# A helical minibinder against an S4 domain protein, swap by swap

The target was an RNA-binding S4 domain-containing protein from Deinococci, possibly a single domain of it.

Target sequence: MGKEVKSAPEVDRQAAEMAAQVGGGRVAFSGFLEPDAADALLAALRRRGVHAGASGGYAGAVRRVVYAAPDGVPEATPRLSALYAEGCADPQALQVAARAVAGEGAVGDATTHADGATVVLLAPVPQALLGTVRVGGAQSRLTEVPPGLAFGGSEKLQPAVVPSLRVDVLGARAFKVSRAYFAKGVEAGRVSVNGKPAGKSASAAEGDEVFAAGLGRFKVVKVEGETRRGNLRVTLQVERS

Starting binder, 74 residues: GREDYFEEIKQALRNGDFDRADEALEEFEIDEEFSDRENQLASTMYDYFLENADDLSADEILAYVERKIRAFLQ

Here is the predicted structure of the unmutated complex.
């Protein structure tokens, strides 16, 4: 189902407002946006020479908040929270319930887990969503996300398709940086595999943990198999520092 | 430079030539003569291609690539 797309003048107006906040030395944020709307706003900000990015709280999020920051400010992501609905099998219903209380722009993705569902929200979470709420046709208890449960899905797990198991390939995917950027870190001695410094051509096997100073660490949880084209499907567990 | 990669990638996708597109995207990603911003674009496009090549048509992937290149050039 398509969402209404803001007209170009409305996008330009929002970009101008955010650029003015950045010109005043502040970080500026949108609400959660569908992909096309987020891309349009990013493009408008970048046309104005403003450093901008987008975040939905985890890698692969569909709905994202666009943020803009002064030059030289590290990534300034929005404050995001999540709620967990134990026993909920319908993430769309959870998302609808959250939007009814917090508003459309305050609610990101919702995702199913083995024993319930999560939904991402702009912080702070409205009091009316803490406790028991109606989700679809049923009462659901909403709580903080249990320790160890990954936002937006399976337990901090990130699927990826990669051409090889080289550490520079995997690190680029894990941390959303260019392969060239990660490779410079390897050459500078900032990357280790299982505690040993990584060489230029290092690879990681299933079960290996890679540490990258300044970025974080990831584990190659599983090498699932190959695509039709012979690339590798992998699952990574990523922790940013 | 980068314009040659842009045209090669788009042409490969217009022709439905996934092998050629794969090669061109990878070569763009590993070319050492580009800026950080160009390197990020290369990785972004190649990651998308790798993730979606089994499931999306060449035209759908081309639309994404053209949008990313257009945004980059502005």
């Amino acid at each position: 189902m398509g969402k209404e797309v803001k007209s170009a003048p409305e996008v330009d107006r929002q970009a101008a407002e955010m650029a003015a906040q950045v010109g005043g030395g502040r970080v500026a944020f949108s609400g959660f946006l569908e992909p096309d709307a987020a891309d349009a706003l990013l493009a408008a900000l970048r046309r104005r020479g403003v450093h901008a990015g987008a975040s939905g709280g985890y890698a692969g999020a569909v709905r994202r908040v666009v943020y803009a920051a002064p030059d030289g400010v590290p990534e300034a992501t929005p404050r995001l929270s999540a709620l967990y609905a134990e026993g909920c099998a319908d993430p769309q219903a959870l998302q609808v319930a959250a939007r009814a209380v917090a508003g459309e722009g305050a609610v990101g993705d919702a995702t199913t887990h083995a024993d319930g569902a999560t939904v991402v929200l702009l912080a702070p979470v409205p009091q009316a969503l803490l406790g028991t709420v109606r989700v679809g046709g049923a009462q659901s208890r909403l709580t903080e996300v249990p320790p160890g449960l990954a936002f937006g899905g399976s337990e901090k797990l990130q699927p990826a398709v990669v051409p090889s198991l080289r550490v520079d390939v995997l690190g680029a995917r894990a941390f959303k940086v260019s392969r060239a950027y990660f490779a410079k870190g390897v050459e500078a001695g900032r990357v280790s595999v299982n505690g040993k410094p990584a060489g230029k051509s290092a690879s990681a096997a299933e079960g290996d943990e890679v540490f990258a100073a300044g970025l974080g660490r990831f584990k190659v949880v599983k090498v699932e198999g190959e695509t039709r084209r012979g690339n590798l499907r992998v699952t990574l567990q990523v922790e940013r520092s | 430079g980068r314009e040659d990669y842009f045209e090669e990638i788009k042409q490969a996708l217009r022709n439905g030539d996934f092998d050629r597109a794969d090669e061109a995207l990878e070569e763009f990603e590993i070319d050492e003569e580009f800026s950080d911003r160009e390197n990020q674009l290369a990785s972004t496009m190649y990651d998308y291609f790798l993730e979606n090549a089994d499931d999306l048509s060449a035209d759908e992937i081309l639309a994404y690539v053209e949008r990313k290149i257009r945004a980059f050039l502005q």

The binder sat with its second and third helices against an arginine-rich surface. On helix 2, Asp19 and Asp22 paired with target Arg229, and Glu29 with Arg179. Helix 3 ran past the target's Ser178 and Arg173 and rested Leu50 on Val161, Pro163 and Asn231. In the following loop, binder Asp54 met target Arg228.

All structures and changes in binding here were computed; none was measured.

## 1. S43T and D47T

On helix 3, Ser43 lay against target Ser178 and hydrogen-bonded to the Arg179 backbone, while Asp47 formed a salt bridge with Arg173. The double mutant was predicted to bind more strongly than the start, and both swaps were carried forward.

Thr43 kept the serine's contacts, and Thr47 stayed against Arg173, now through a hydrogen bond. Threonine's methyl group may add packing while its hydroxyl preserves polarity, but neither swap can be credited alone.

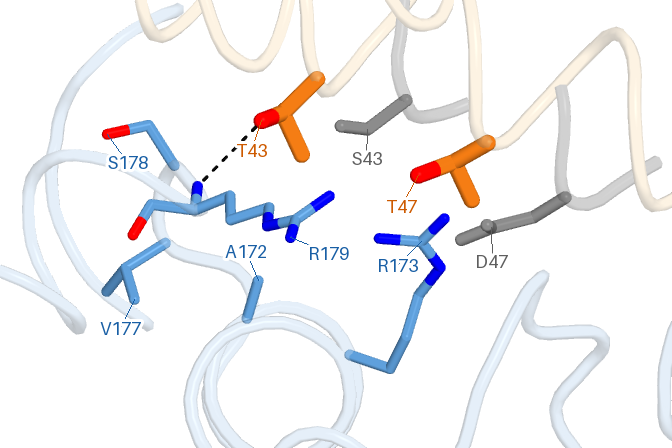
S43T and D47T near target Arg173, Ser178 and Arg179, with old side chains gray, new ones orange and target residues blue. Only one of the repeated predictions is pictured each time, with dashes for its possible hydrogen bonds; the discussion ignores those that don't recur across predictions.

## 2. E29Y and D36W

Glu29 now bridged both Arg173 and Arg179 of the target, and Asp36, on helix 3, paired with Lys184. With aromatic residues at both sites, predicted affinity worsened sharply, and the pair was dropped.

The mutant could not be placed reliably. Trading salt bridges for bulky rings was a plausible cause, though each swap's share was unclear.

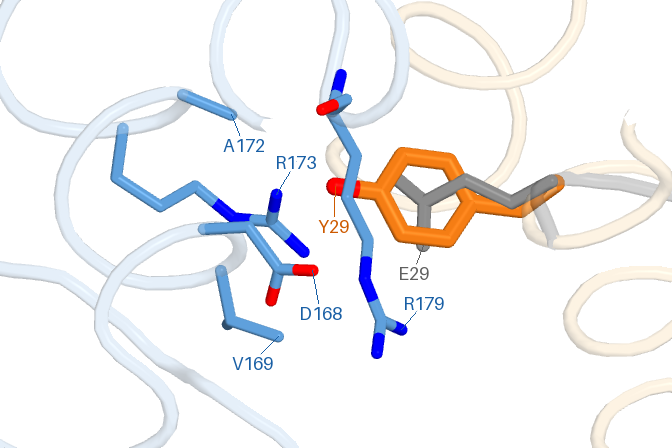
E29Y near target Arg173 and Arg179, with the mutant laid onto the earlier pose.

## 3. L50F

Leu50 rested on target Val161 and Asn231. The model suggested that L50F left affinity far lower than in the best design so far, so leucine stayed.

The ring reached Val161, Val162 and Pro163, and its backbone hydrogen-bonded to Asn231. Around target Arg229, binder Asp54 gained a hydrogen bond, but Phe18 lost one and Asp22 lost its salt bridge. Making room for the ring probably shifted the binder.

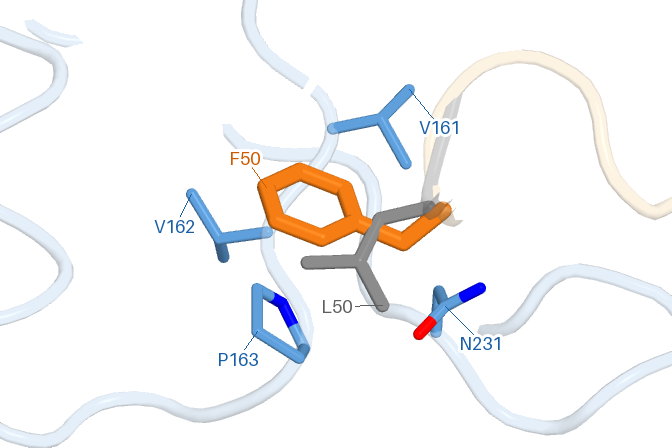
L50F beside target Val161, Val162, Pro163 and Asn231, with the old binder laid onto the new pose.

## 4. E29Q

Glu29 lay along target Arg179 and paired with both it and Arg173. Once E29Q was made, the modelled interaction was severely undermined, and the swap was discarded.

Gln29 still touched Arg179, but the salt bridges were gone, and binder Leu50 slipped off Asn231. Glutamine is nearly glutamate's shape, which pointed to the charge as the important feature.

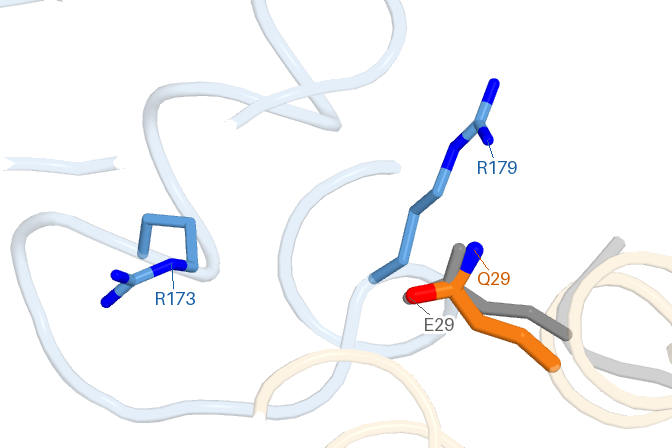
E29Q beside target Arg173 and Arg179.

## 5. D54A

Asp54 leaned on target Arg228, shared hydrogen bonds with it and formed a salt bridge with Arg233. The alanine mutant was predicted to bind about as strongly as the best design so far and was not kept.

Ala54 retained only its backbone hydrogen bond to Arg228, and the bonds from binder Phe18 and Asp22 to Arg229 also lapsed. These polar contacts apparently added little net strength, so losing the latter pair hardly explains L50F by itself.

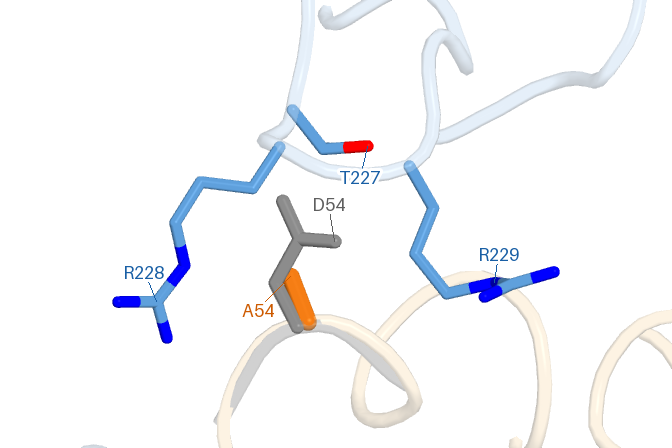
D54A near target Thr227, Arg228 and Arg229, with the old binder laid onto the new pose.

## 6. L50M and D54Y

Leu50 sat against target Val161 and Asn231, and Asp54 engaged Arg228 and Arg233. With both replaced, computed affinity fell steeply, and neither swap was retained.

No trustworthy arrangement emerged. Longer side chains may have crowded this end of the interface, but there were no contacts to confirm it.

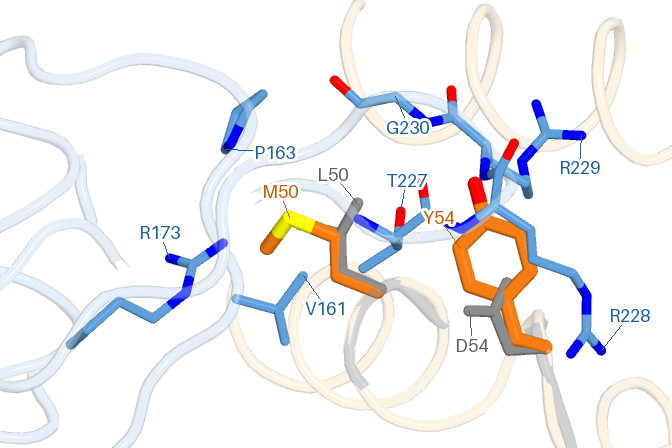
L50M and D54Y near target Val161, Pro163 and Arg228, superposed on the earlier pose.

## 7. E29M and L50F

These swaps replaced the acid facing target Arg173 and Arg179 and the leucine on Val161. The model put affinity far lower than before, and the mutant was set aside.

Its position on the target was uncertain. L50F had been costly alone, as had removing the Glu29 charge, so both swaps may have contributed.

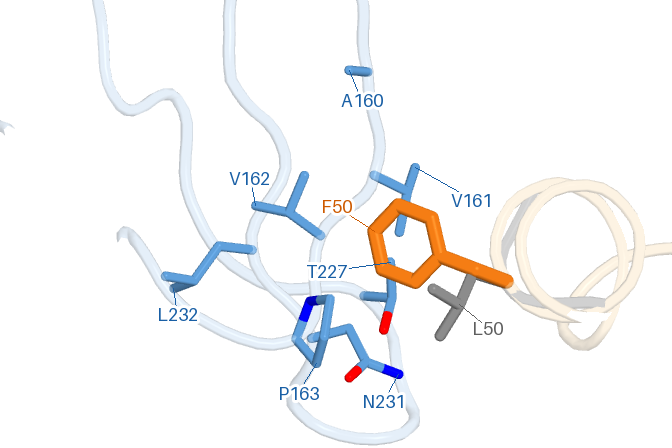
L50F near target Val161, Pro163 and Asn231, superposed on the earlier pose.

## 8. Q40Y

Gln40, on helix 3, touched the target's Gly72 and Ser178 and hydrogen-bonded to the Ser178 backbone. With Q40Y in place, the predicted interaction was essentially preserved, and the swap was not adopted.

Tyr40 touched only target Gly72. Either the hydrogen bond was worth little or the ring's packing made up for it.

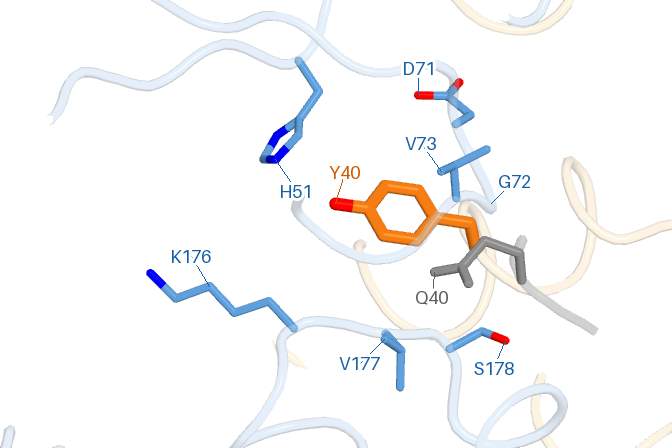
Q40Y near target Gly72, Val177 and Ser178.

## 9. E29I

Here Glu29, the partner of target Arg173 and Arg179, became a branched hydrophobic residue. This mutant was expected to bind far more weakly than the best design so far and was rejected.

It had no dependable pose. The likely cost was again the charge, since isoleucine cannot form a salt bridge.

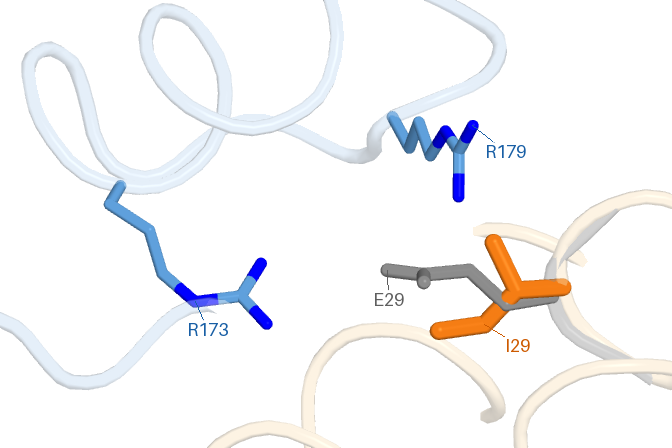
E29I beside target Arg173 and Arg179, superposed on the earlier pose.

## 10. E29L

Leucine, which suits a helix better than isoleucine, replaced the same arginine-paired glutamate. Predicted affinity worsened greatly, and Glu29 remained.

Again the binder could not be positioned with confidence. Helix preference therefore seemed a poor explanation, whereas every replacement at this site had removed the negative charge.

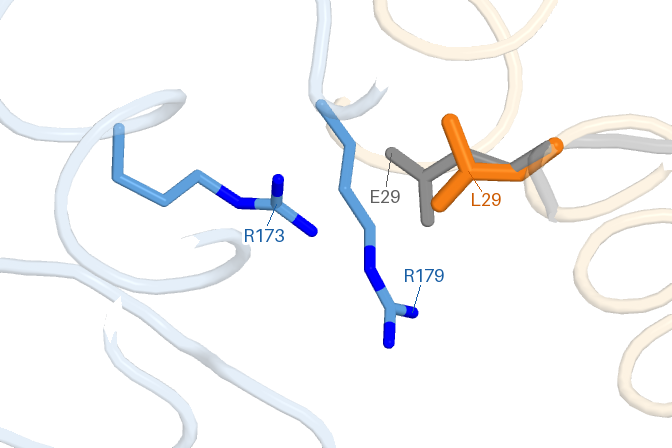
E29L beside target Arg173 and Arg179, superposed on the earlier pose.

## 11. D36W and D54Q

Asp36 paired with target Lys184, and Asp54 held Arg228 and Arg233. The model suggested that these swaps left affinity lower than before, and they were dropped.

Trp36 found no lasting partner, while Gln54 touched Thr227 and hydrogen-bonded to Arg228. Binder Asp22 switched from Arg229 to Asn231, and Phe18 lost its hydrogen bond to Arg229. Because position 54 had tolerated alanine, the lost Lys184 bridge was the likelier cause, though D36W was never tested alone.

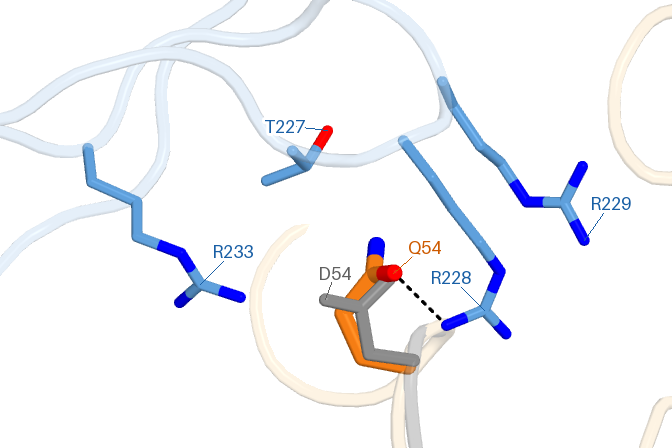
D54Q near target Thr227, Arg228 and Arg233, with the old binder laid onto the new pose.

## 12. Q40M

Gln40 still lay against target Gly72 and Ser178, bonded to the latter's backbone. Once Q40M was made, the modelled interaction was strengthened, and this became the best design so far.

Met40 gave up the hydrogen bond and settled against Val177 and Ser178, while binder Leu50 lost touch with Asn231. A flexible nonpolar chain probably helped by reaching the valine, which tyrosine had not done.

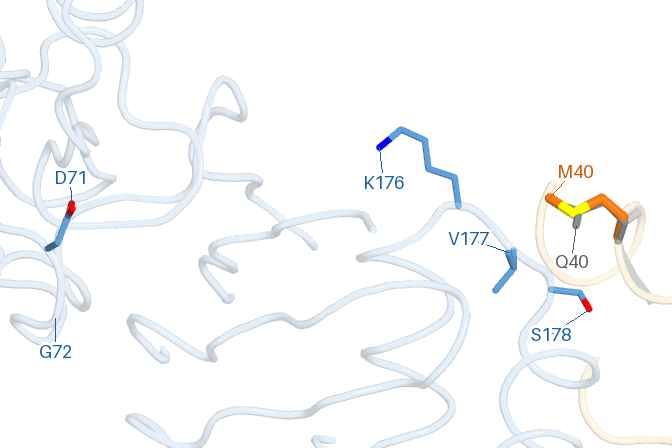
Q40M near target Gly72, Val177 and Ser178.

## 13. A53P

Ala53, in the loop after helix 3, only grazed target Arg229. The proline mutant was predicted to bind more weakly than the best design so far, so alanine stayed.

Pro53 pressed against Arg229. Binder Glu29 and Leu50 regained Arg173 and Asn231, respectively, while Asp54 exchanged its hydrogen bonds with Arg228 for a salt bridge. Proline's rigid backbone may have bent the loop unfavorably despite the added contacts.

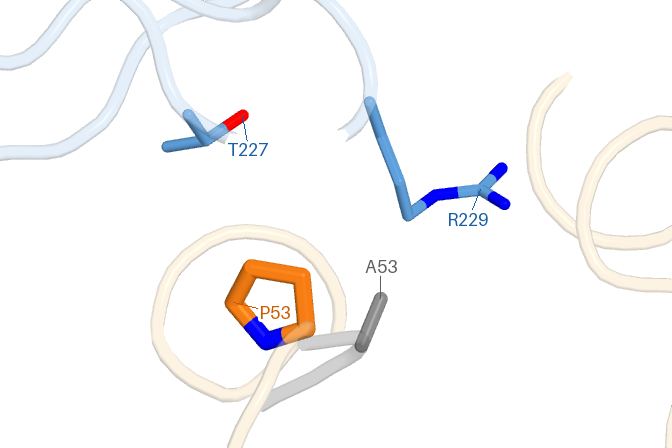
A53P beside target Thr227 and Arg229.

## 14. I30M

Ile30, on helix 2, rested against target Arg179. With I30M, computed affinity was roughly maintained, and isoleucine was retained.

Met30 scarcely reached Arg179, and binder Thr47 lost its packing against Arg173, but Glu29 recovered Arg173 and Leu50 recovered Asn231. The gains and losses may have cancelled.

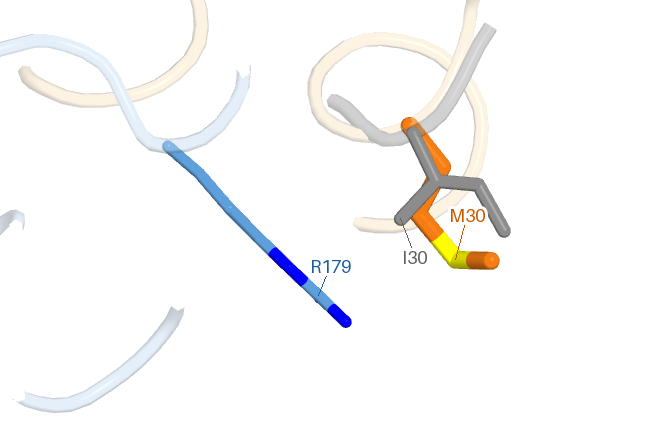
I30M beside target Arg179.

## 15. E26Q

Glu26, also on helix 2, made only glancing contact with target Arg179. The model left affinity about where it was after E26Q, and the swap was not taken up.

Gln26 had no persistent target contact. Unlike the charge on Glu29 one turn away, this one appeared dispensable.

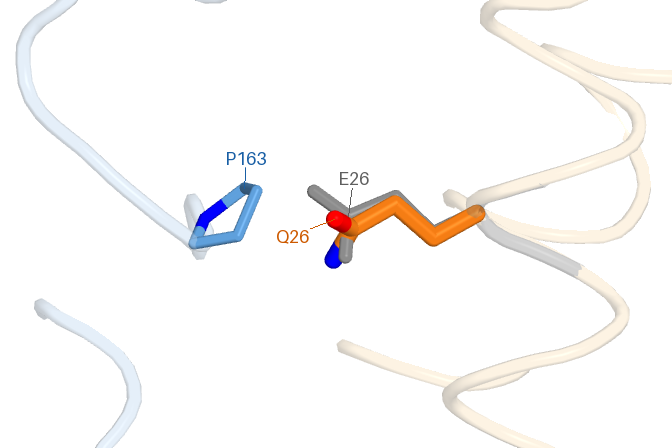
E26Q with target Pro163, the old binder laid onto the new pose.

## 16. L50V

At this stage Leu50 lay on target Val161 and Pro163. Once it was shortened to valine, the predicted interaction was strengthened, and the swap was carried forward.

Val50 contacted Val161, Val162, Pro163 and Asn231. Binder Tyr46 reached Pro163, Glu51 paired with Arg173, and Asp54 hydrogen-bonded to Thr227, although Phe18 lost its bond to Arg229 and Asp54 its bridge to Arg233. The smaller side chain probably let helix 3 sit closer, consistent with the penalty for phenylalanine.

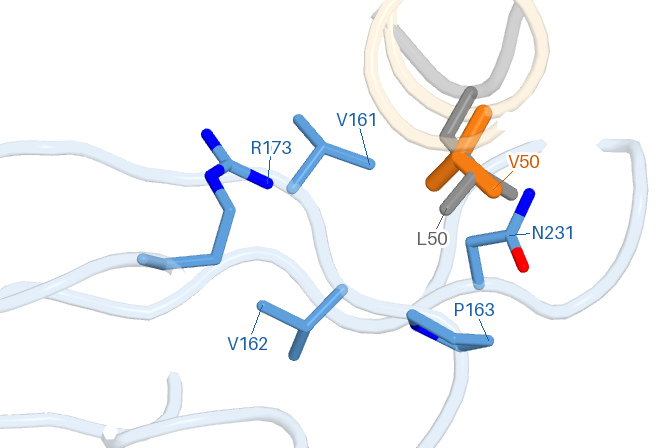
L50V beside target Val161, Val162, Pro163 and Asn231.

## 17. D54E

Asp54 now hydrogen-bonded to target Thr227, Arg228 and Arg229. The glutamate mutant was predicted to bind about as strongly as the best design so far, and aspartate stayed.

Glu54 lay against all three residues but lost the hydrogen bonds with Arg228, while binder Phe18 regained its bond to Arg229. As with alanine, the loop seemed able to rearrange at little cost.

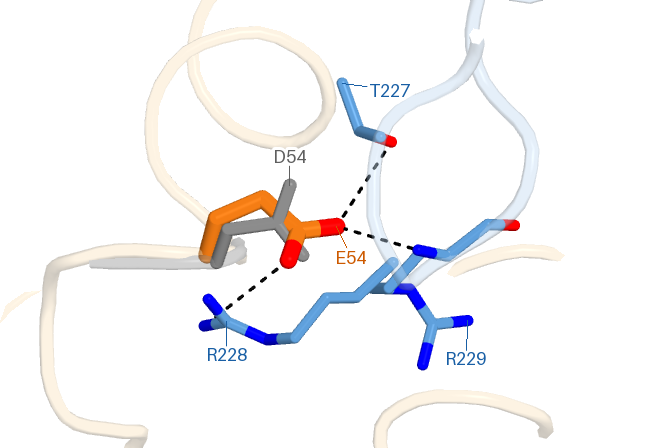
D54E beside target Thr227, Arg228 and Arg229.

## What this target wants from a binder

The best design overall was mutant 16, carrying Q40M, S43T, D47T and L50V. It was predicted to bind far more strongly than the start, with a confidently modelled interface.

Final sequence: GREDYFEEIKQALRNGDFDRADEALEEFEIDEEFSDRENMLATTMYTYFVENADDLSADEILAYVERKIRAFLQ

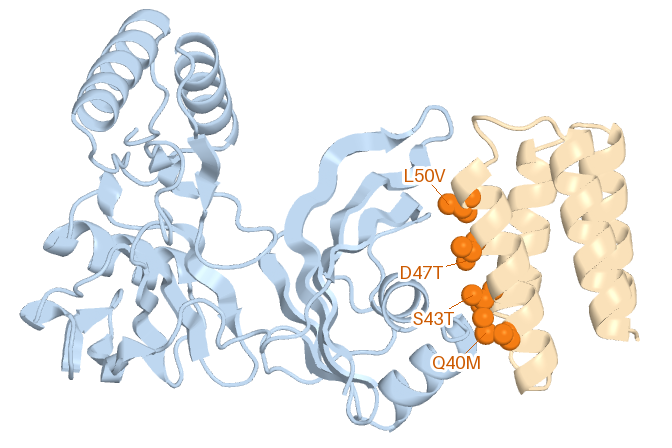
The final complex, with the target pale blue, the binder pale orange and side chains changed from the start as orange spheres.

The predictions favored an acidic helix 2 facing the target's arginines, above all Glu29 against Arg179. Binder Asp19 and Asp22 paired with Arg229 but were never varied, and the case for keeping Asp36 rested only on double swaps.

Along helix 3 they favored close packing: a flexible hydrophobic residue at 40 against target Val177, threonines at 43 and 47 (tested only together) against Ser178 and Arg173, and a small branched residue at 50 on the Val161 to Pro163 patch. Binder positions 26, 30 and 54 tolerated the single swaps tried, without gain. The changes to avoid, by these predictions, were an uncharged residue at 29, a bulky ring at 50 and proline at 53.